# Reading a minibinder interface on Shewana3_1179

The binder covers a surface of the UPF0312 protein Shewana3_1179 where loops bearing hydrophobic side chains meet a charged helical stretch and parts of strands.

Target sequence: MKKQLLAALIGGSLLAPMAASAADYVIDREGAHASITFKVSHLGYSYVVGRFNDFSGDFSYDAKNPTAAKVNVKVNTLSVDSNHAERDKHIRSGDFLNTAKFAEATFVSTSVEDKGNGDMVITGNFTLNGVTKPLAIQAHAVGEGQDPWGGYRAGFTGTTTFAMKDYGIKMDLGPASANVELDLVVEGVRK

The starting binder has 65 residues in three helices: MTDEELSEYLYNRYAPLFSHVKSQPGVDEKQVKNVIKEEAWEYIDDEKKFKAFIRAGERFLEENR

Its second helix makes most of the contacts, running from the target loop around Asp172 to the target helix around His90. All structures and outcomes here are computed, and none has been checked by experiment. Each variant makes its swaps in the best design so far, called the current lead.

## H20R, E38F and W41Y

Q: Does a variant with H20R, E38F and W41Y retain, exceed or fall short of the starting design's binding?

A: It is predicted to exceed it, and becomes the current lead. Binder Arg20 stays against target Tyr45 and adds a hydrogen bond to the target's Leu43 backbone. Binder Phe38 keeps glutamate's contacts with target His90 and Leu173 and also reaches Arg87 and Phe96, a partly hydrophobic setting that plausibly suits a ring. Binder Tyr41 rests on target His90 but gives up tryptophan's other contacts. No swap can take the credit alone.

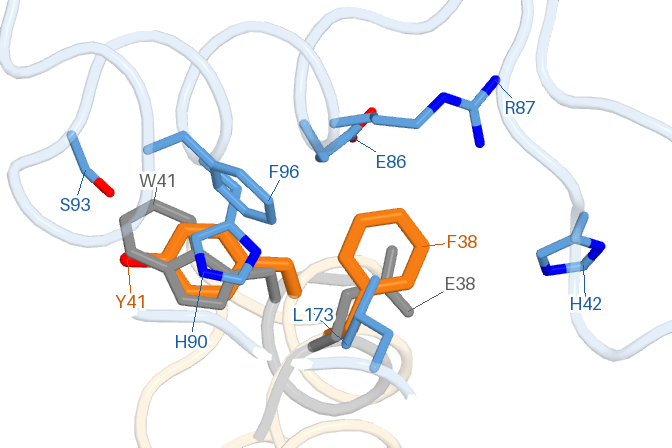
E38F and W41Y near target His90, Phe96 and Leu173, with old side chains gray, new ones orange and target residues blue. Here and below, any dashes link polar atoms that lie close in one sampled model; the text counts only contacts that most of the models share.

## P25V, Q31H and N34K

Q: Are P25V, Q31H and N34K together positive, negative or null for affinity?

A: Strongly negative, by prediction. In the current lead, binder Gln31 and Asn34 both hydrogen-bond to target Asp172, while binder Pro25 grazes target Pro175. The variant cannot be placed reliably, so a disturbed hold on this loop is only an inference.

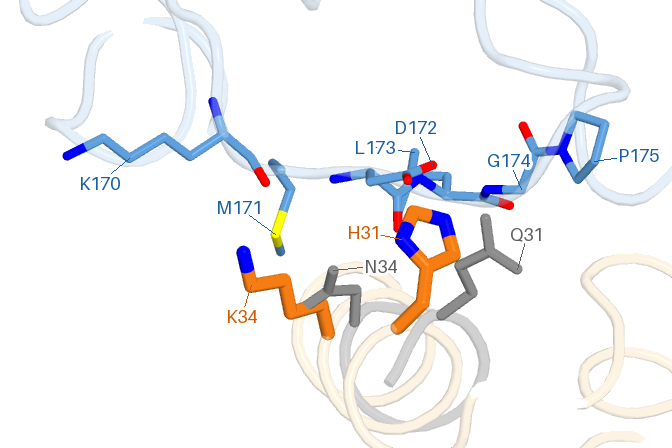
Q31H and N34K, laid onto the earlier design's pose, beside target Lys170 through Pro175.

## V35L

Q: Is V35L likely to harm binding?

A: Yes, it is predicted to be harmful. Binder Val35 touches target Leu43 and Leu173, whereas leucine keeps only Leu43. Both side chains are hydrophobic, so the difference may lie in how their shapes fit.

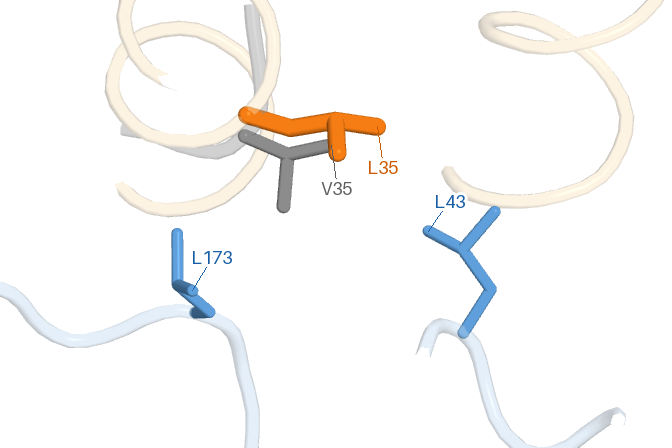
V35L with target Leu43 and Leu173.

## Q24E, N34K and F38Y

Q: Would you expect Q24E, N34K and F38Y to destabilise the complex?

A: Yes, the modelled complex is less stable. Binder Glu24 loses the hydrogen bond to the target's Leu43 backbone, and binder Tyr38 loses contact with target Arg87. Binder Lys34 bonds to the target backbone at Lys170 instead of Asp172. Any of these could contribute.

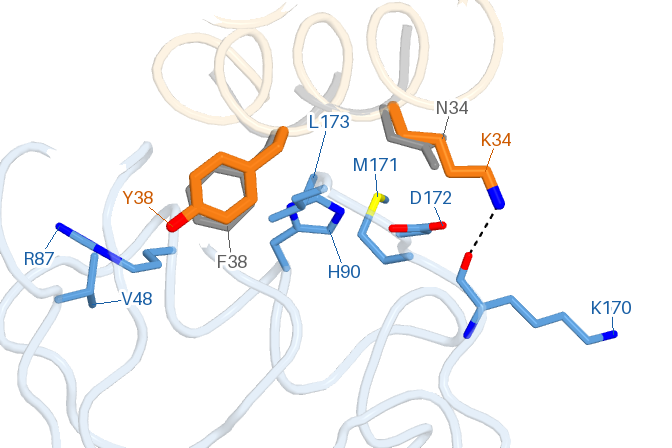
F38Y and N34K with target Arg87, His90 and Lys170 through Leu173.

## V27M, Q31L and Y41L

Q: If I introduce V27M, Q31L and Y41L, does binding go down?

A: Yes, predicted binding drops sharply, leaving no dependable pose. Leucine cannot reproduce binder Gln31's hydrogen bond to target Asp172. But the variant also replaces binder Tyr41, which lies on target His90, and binder Val27, which skims target Pro175, so the cause stays open.

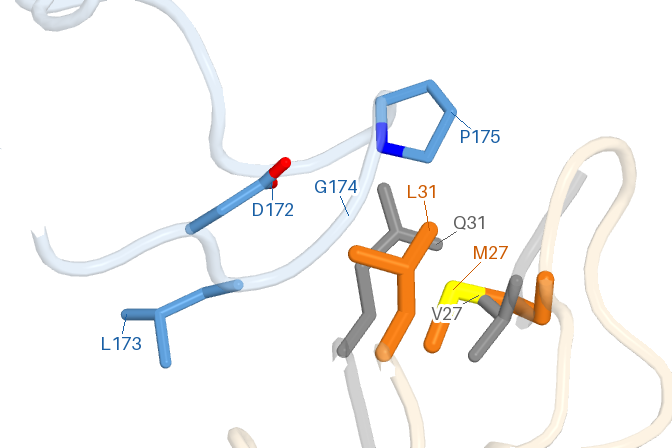
Q31L and V27M with target Asp172 through Pro175.

## R20E, N34R and Y41E

Q: Suppose I introduce R20E, N34R and Y41E. What happens to binding?

A: Computed binding decreases greatly, and the binder's placement becomes uncertain. The replaced residues contact target Leu43, Tyr45, His90, Met171 and Asp172, so much of the interface changes at once. Binder Glu41 might also repel target Glu86.

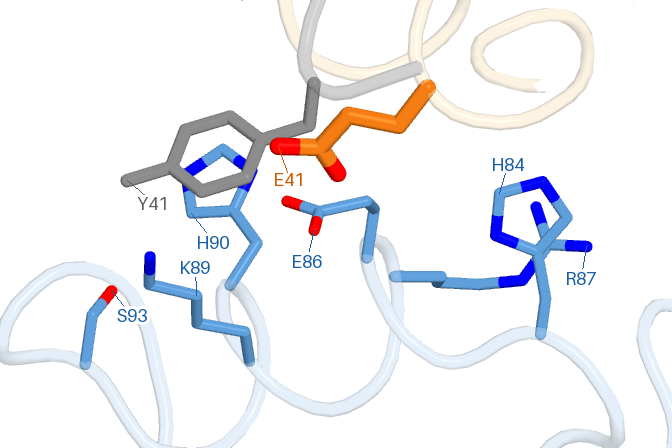
Y41E with target Glu86, Lys89 and His90.

## N34M

Q: Does N34M retain, exceed or fall short of the current lead's binding?

A: It falls short in the prediction. Like binder Asn34, methionine lies against target Met171 and Asp172, but it loses the hydrogen bond to the Asp172 backbone. That suggests the amide is useful, although contacts elsewhere shift too.

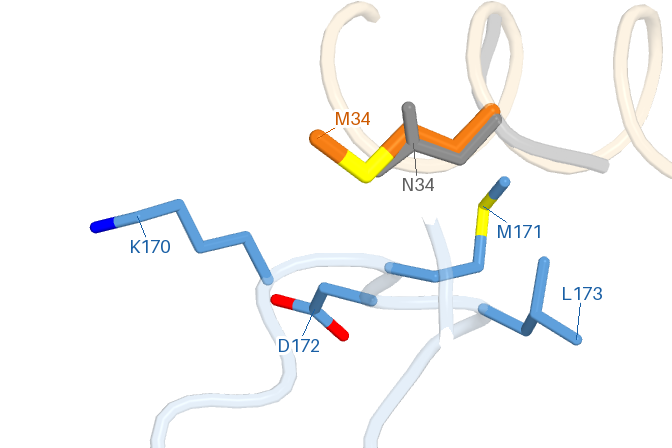
N34M with target Lys170 through Leu173.

## K51R

Q: How would you rate K51R for affinity: positive, negative or null?

A: Null is the prediction. Binder position 51, in the third helix, stays positively charged, and neither side chain steadily touches the target.

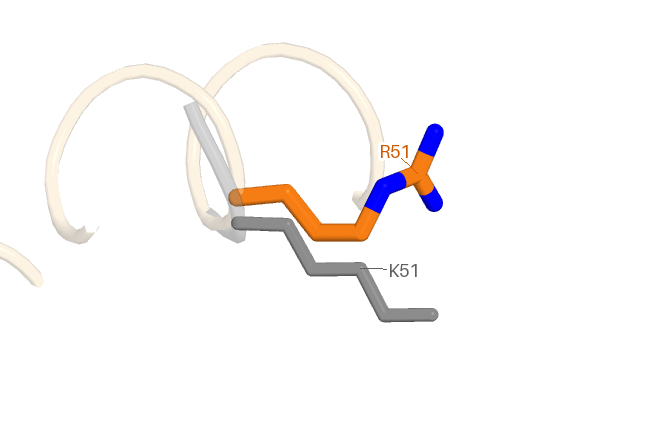
K51R, with no target residue close enough to draw.

## Q31K, K37Y and I44F

Q: Are Q31K, K37Y and I44F likely to harm binding?

A: Yes, the predicted harm is large, and no trustworthy pose emerges. In the current lead, binder Gln31 bonds to target Asp172, binder Lys37 forms a salt bridge with target Asp95, and binder Ile44 touches target Glu86 and Lys89. Tyrosine cannot keep that charge pair, which is one of several possible causes.

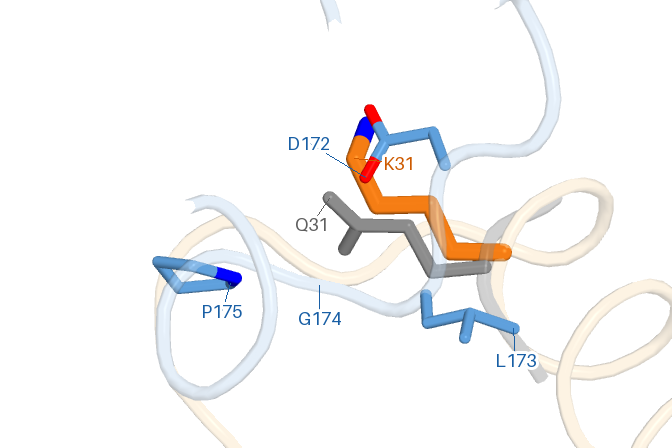
Q31K with target Asp172 through Pro175.

## R20L, Q24M and Q31S

Q: Would you expect R20L, Q24M and Q31S to destabilise the complex?

A: No, modelled stability stays about the same, and the current lead is kept. Binder Leu20 and Met24 rest on target Tyr45 and Leu43, respectively, without the former backbone hydrogen bonds. Binder Ser31 only brushes the target's Asp172 loop. The hydrogen bond from binder Gln31 is thus dispensable in this combination, so its loss alone may not explain the earlier drops.

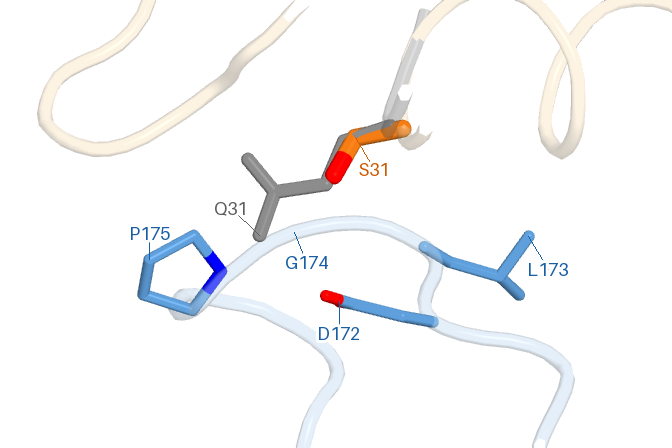
Q31S with target Asp172 through Pro175.

## S7A

Q: If I introduce S7A, does binding go down?

A: No, it is predicted to hold steady. Neither serine nor alanine makes lasting target contact from this spot in the binder's first helix.

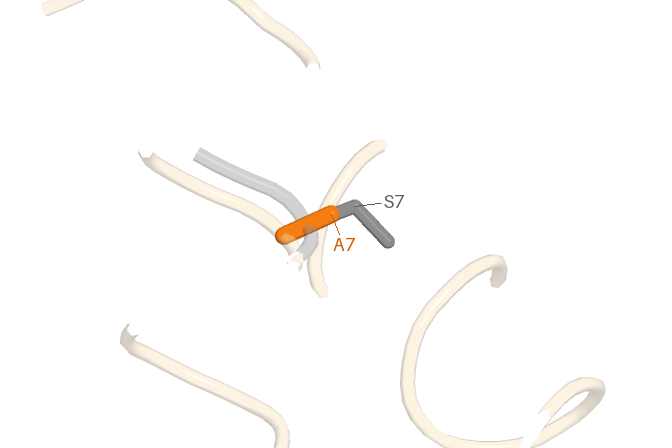
S7A, with no target residue close enough to draw.

## V35Y

Q: Suppose I introduce V35Y. What happens to binding?

A: Predicted binding stays put, and valine is kept. Binder Tyr35 touches both target Leu43 and Leu173, as valine does. Set beside V35L, this suggests that reaching target Leu173 matters more than side-chain size.

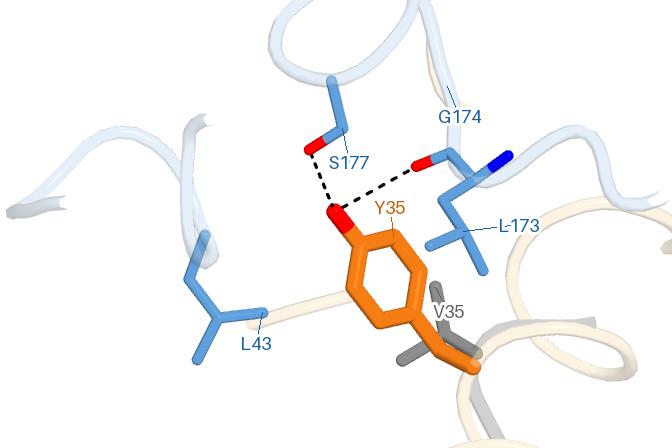
V35Y with target Leu43, Leu173, Gly174 and Ser177.

## A15K

Q: Does A15K retain, exceed or fall short of the current lead's binding?

A: It exceeds it in the prediction and is carried forward. Neither residue steadily contacts the target from this first-helix position. Some contacts elsewhere disappear, including binder Gln24's bond to target Leu43, so the contacts do not explain the gain.

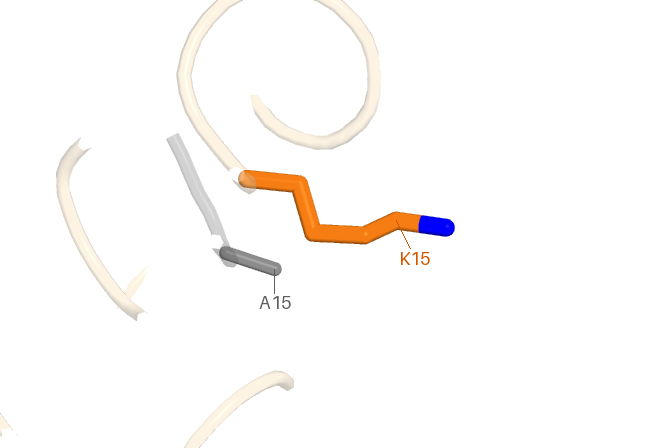
A15K, with no target residue close enough to draw.

## F50Q

Q: Is F50Q positive, negative or null for affinity?

A: Positive, as computed, and it joins the current lead. Binder Phe50 in the third helix has no stable target contact, whereas glutamine hydrogen-bonds to target Glu86. An amide donor suits that carboxylate and may explain the gain. Nearby, binder Glu42 gains bonds to target His42 and His84, while binder Asp45 loses both its salt bridge with target Lys89 and its unfavorable closeness to target Glu86.

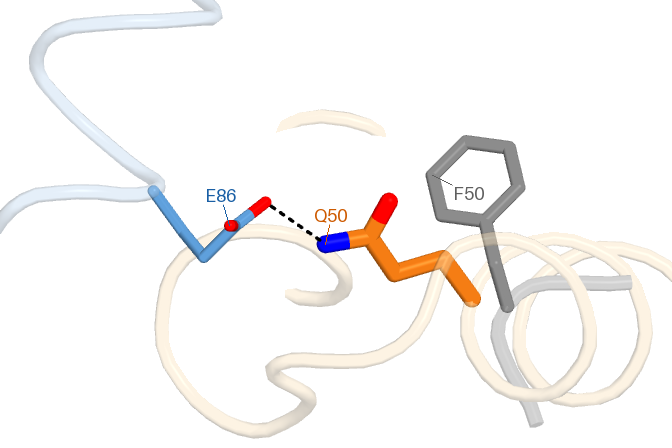
F50Q with target Glu86.

## F38S

Q: Is F38S likely to harm binding?

A: No, it is predicted to be neutral, and phenylalanine stays. Binder Phe38 nestles among target Val48, Arg87, His90, Phe96 and Leu173, while serine hardly reaches the target. The contacts do not explain this tolerance, a reminder that a well-surrounded residue need not be essential.

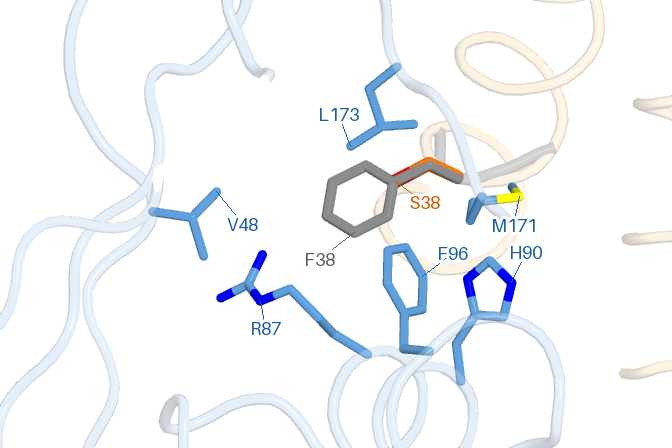
F38S with target Val48, Arg87, His90, Phe96, Met171 and Leu173.

## Y41H

Q: Would you expect Y41H to destabilise the complex?

A: Yes, it is predicted to. Binder Tyr41 lies against target Glu86 and His90. Histidine keeps the His90 contact and hydrogen-bonds to Glu86, so the larger ring's packing may be worth more than the new bond.

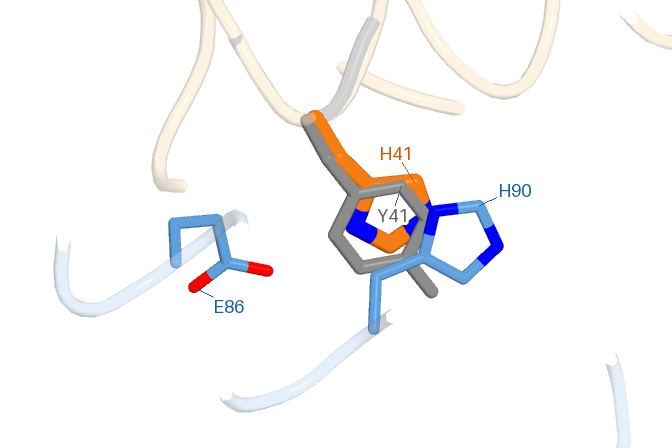
Y41H with target Glu86 and His90.

## K30E

Q: If I introduce K30E, does binding go down?

A: No, computed binding holds steady, and lysine stays. Although binder position 30 belongs to the second helix, neither side chain consistently meets the target, which probably explains why reversing the charge matters little.

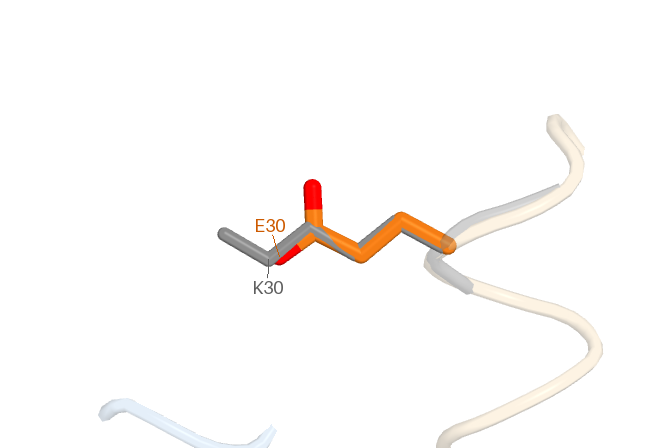
K30E, with no target residue close enough to draw.

## V21S, N34H and E42L

Q: Suppose I introduce V21S, N34H and E42L. What happens to binding?

A: Predicted binding decreases steeply. Binder position 21 still grazes target Leu43, and binder His34 preserves the bond to the target's Asp172 backbone. Binder Leu42, however, loses glutamate's salt bridge with target Arg87 and hydrogen bond to target His42. That makes E42L the likeliest cause, though it is not tested alone.

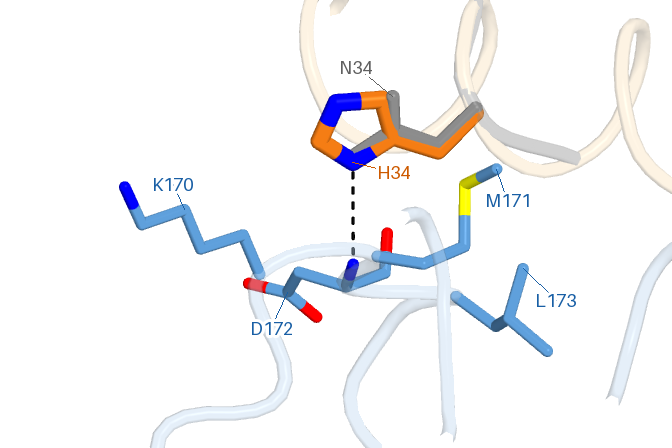
N34H with target Lys170 through Leu173.

## What this target wants

The best design carries A15K, H20R, E38F, W41Y and F50Q. It is predicted to bind far better than the start, with a confidently modelled interface.

Final sequence: MTDEELSEYLYNRYKPLFSRVKSQPGVDEKQVKNVIKFEAYEYIDDEKKQKAFIRAGERFLEENR

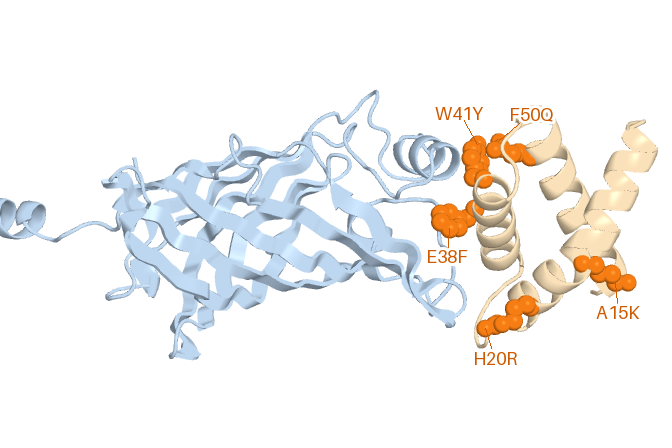
The final complex, with the target pale blue, the binder pale orange and side chains that differ from the start as orange spheres.

The predictions favor a second helix that holds both the target's Asp172 loop and its charged helical stretch. At the loop, they favor binder Asn34 bonding to the target backbone, valine or tyrosine at binder position 35 reaching target Leu173, and glutamine at binder position 31, where serine is tolerated in one combination.

Further along, they favor binder Tyr41 against target Glu86 and His90, acidic binder Glu42 paired with target Arg87 and His42, and the third helix's Gln50 bonding to target Glu86. The best design also keeps binder Lys37 paired with target Asp95. Binder Arg20 and Phe38 make contacts but appear replaceable, while binder Lys15 helps for unclear reasons.

On the binder, the predictions disfavor Met34, Leu35 and His41. The largest predicted losses come from combined swaps that replace polar interface residues at binder positions such as 31, 34, 37 and 42, so these are best changed one at a time.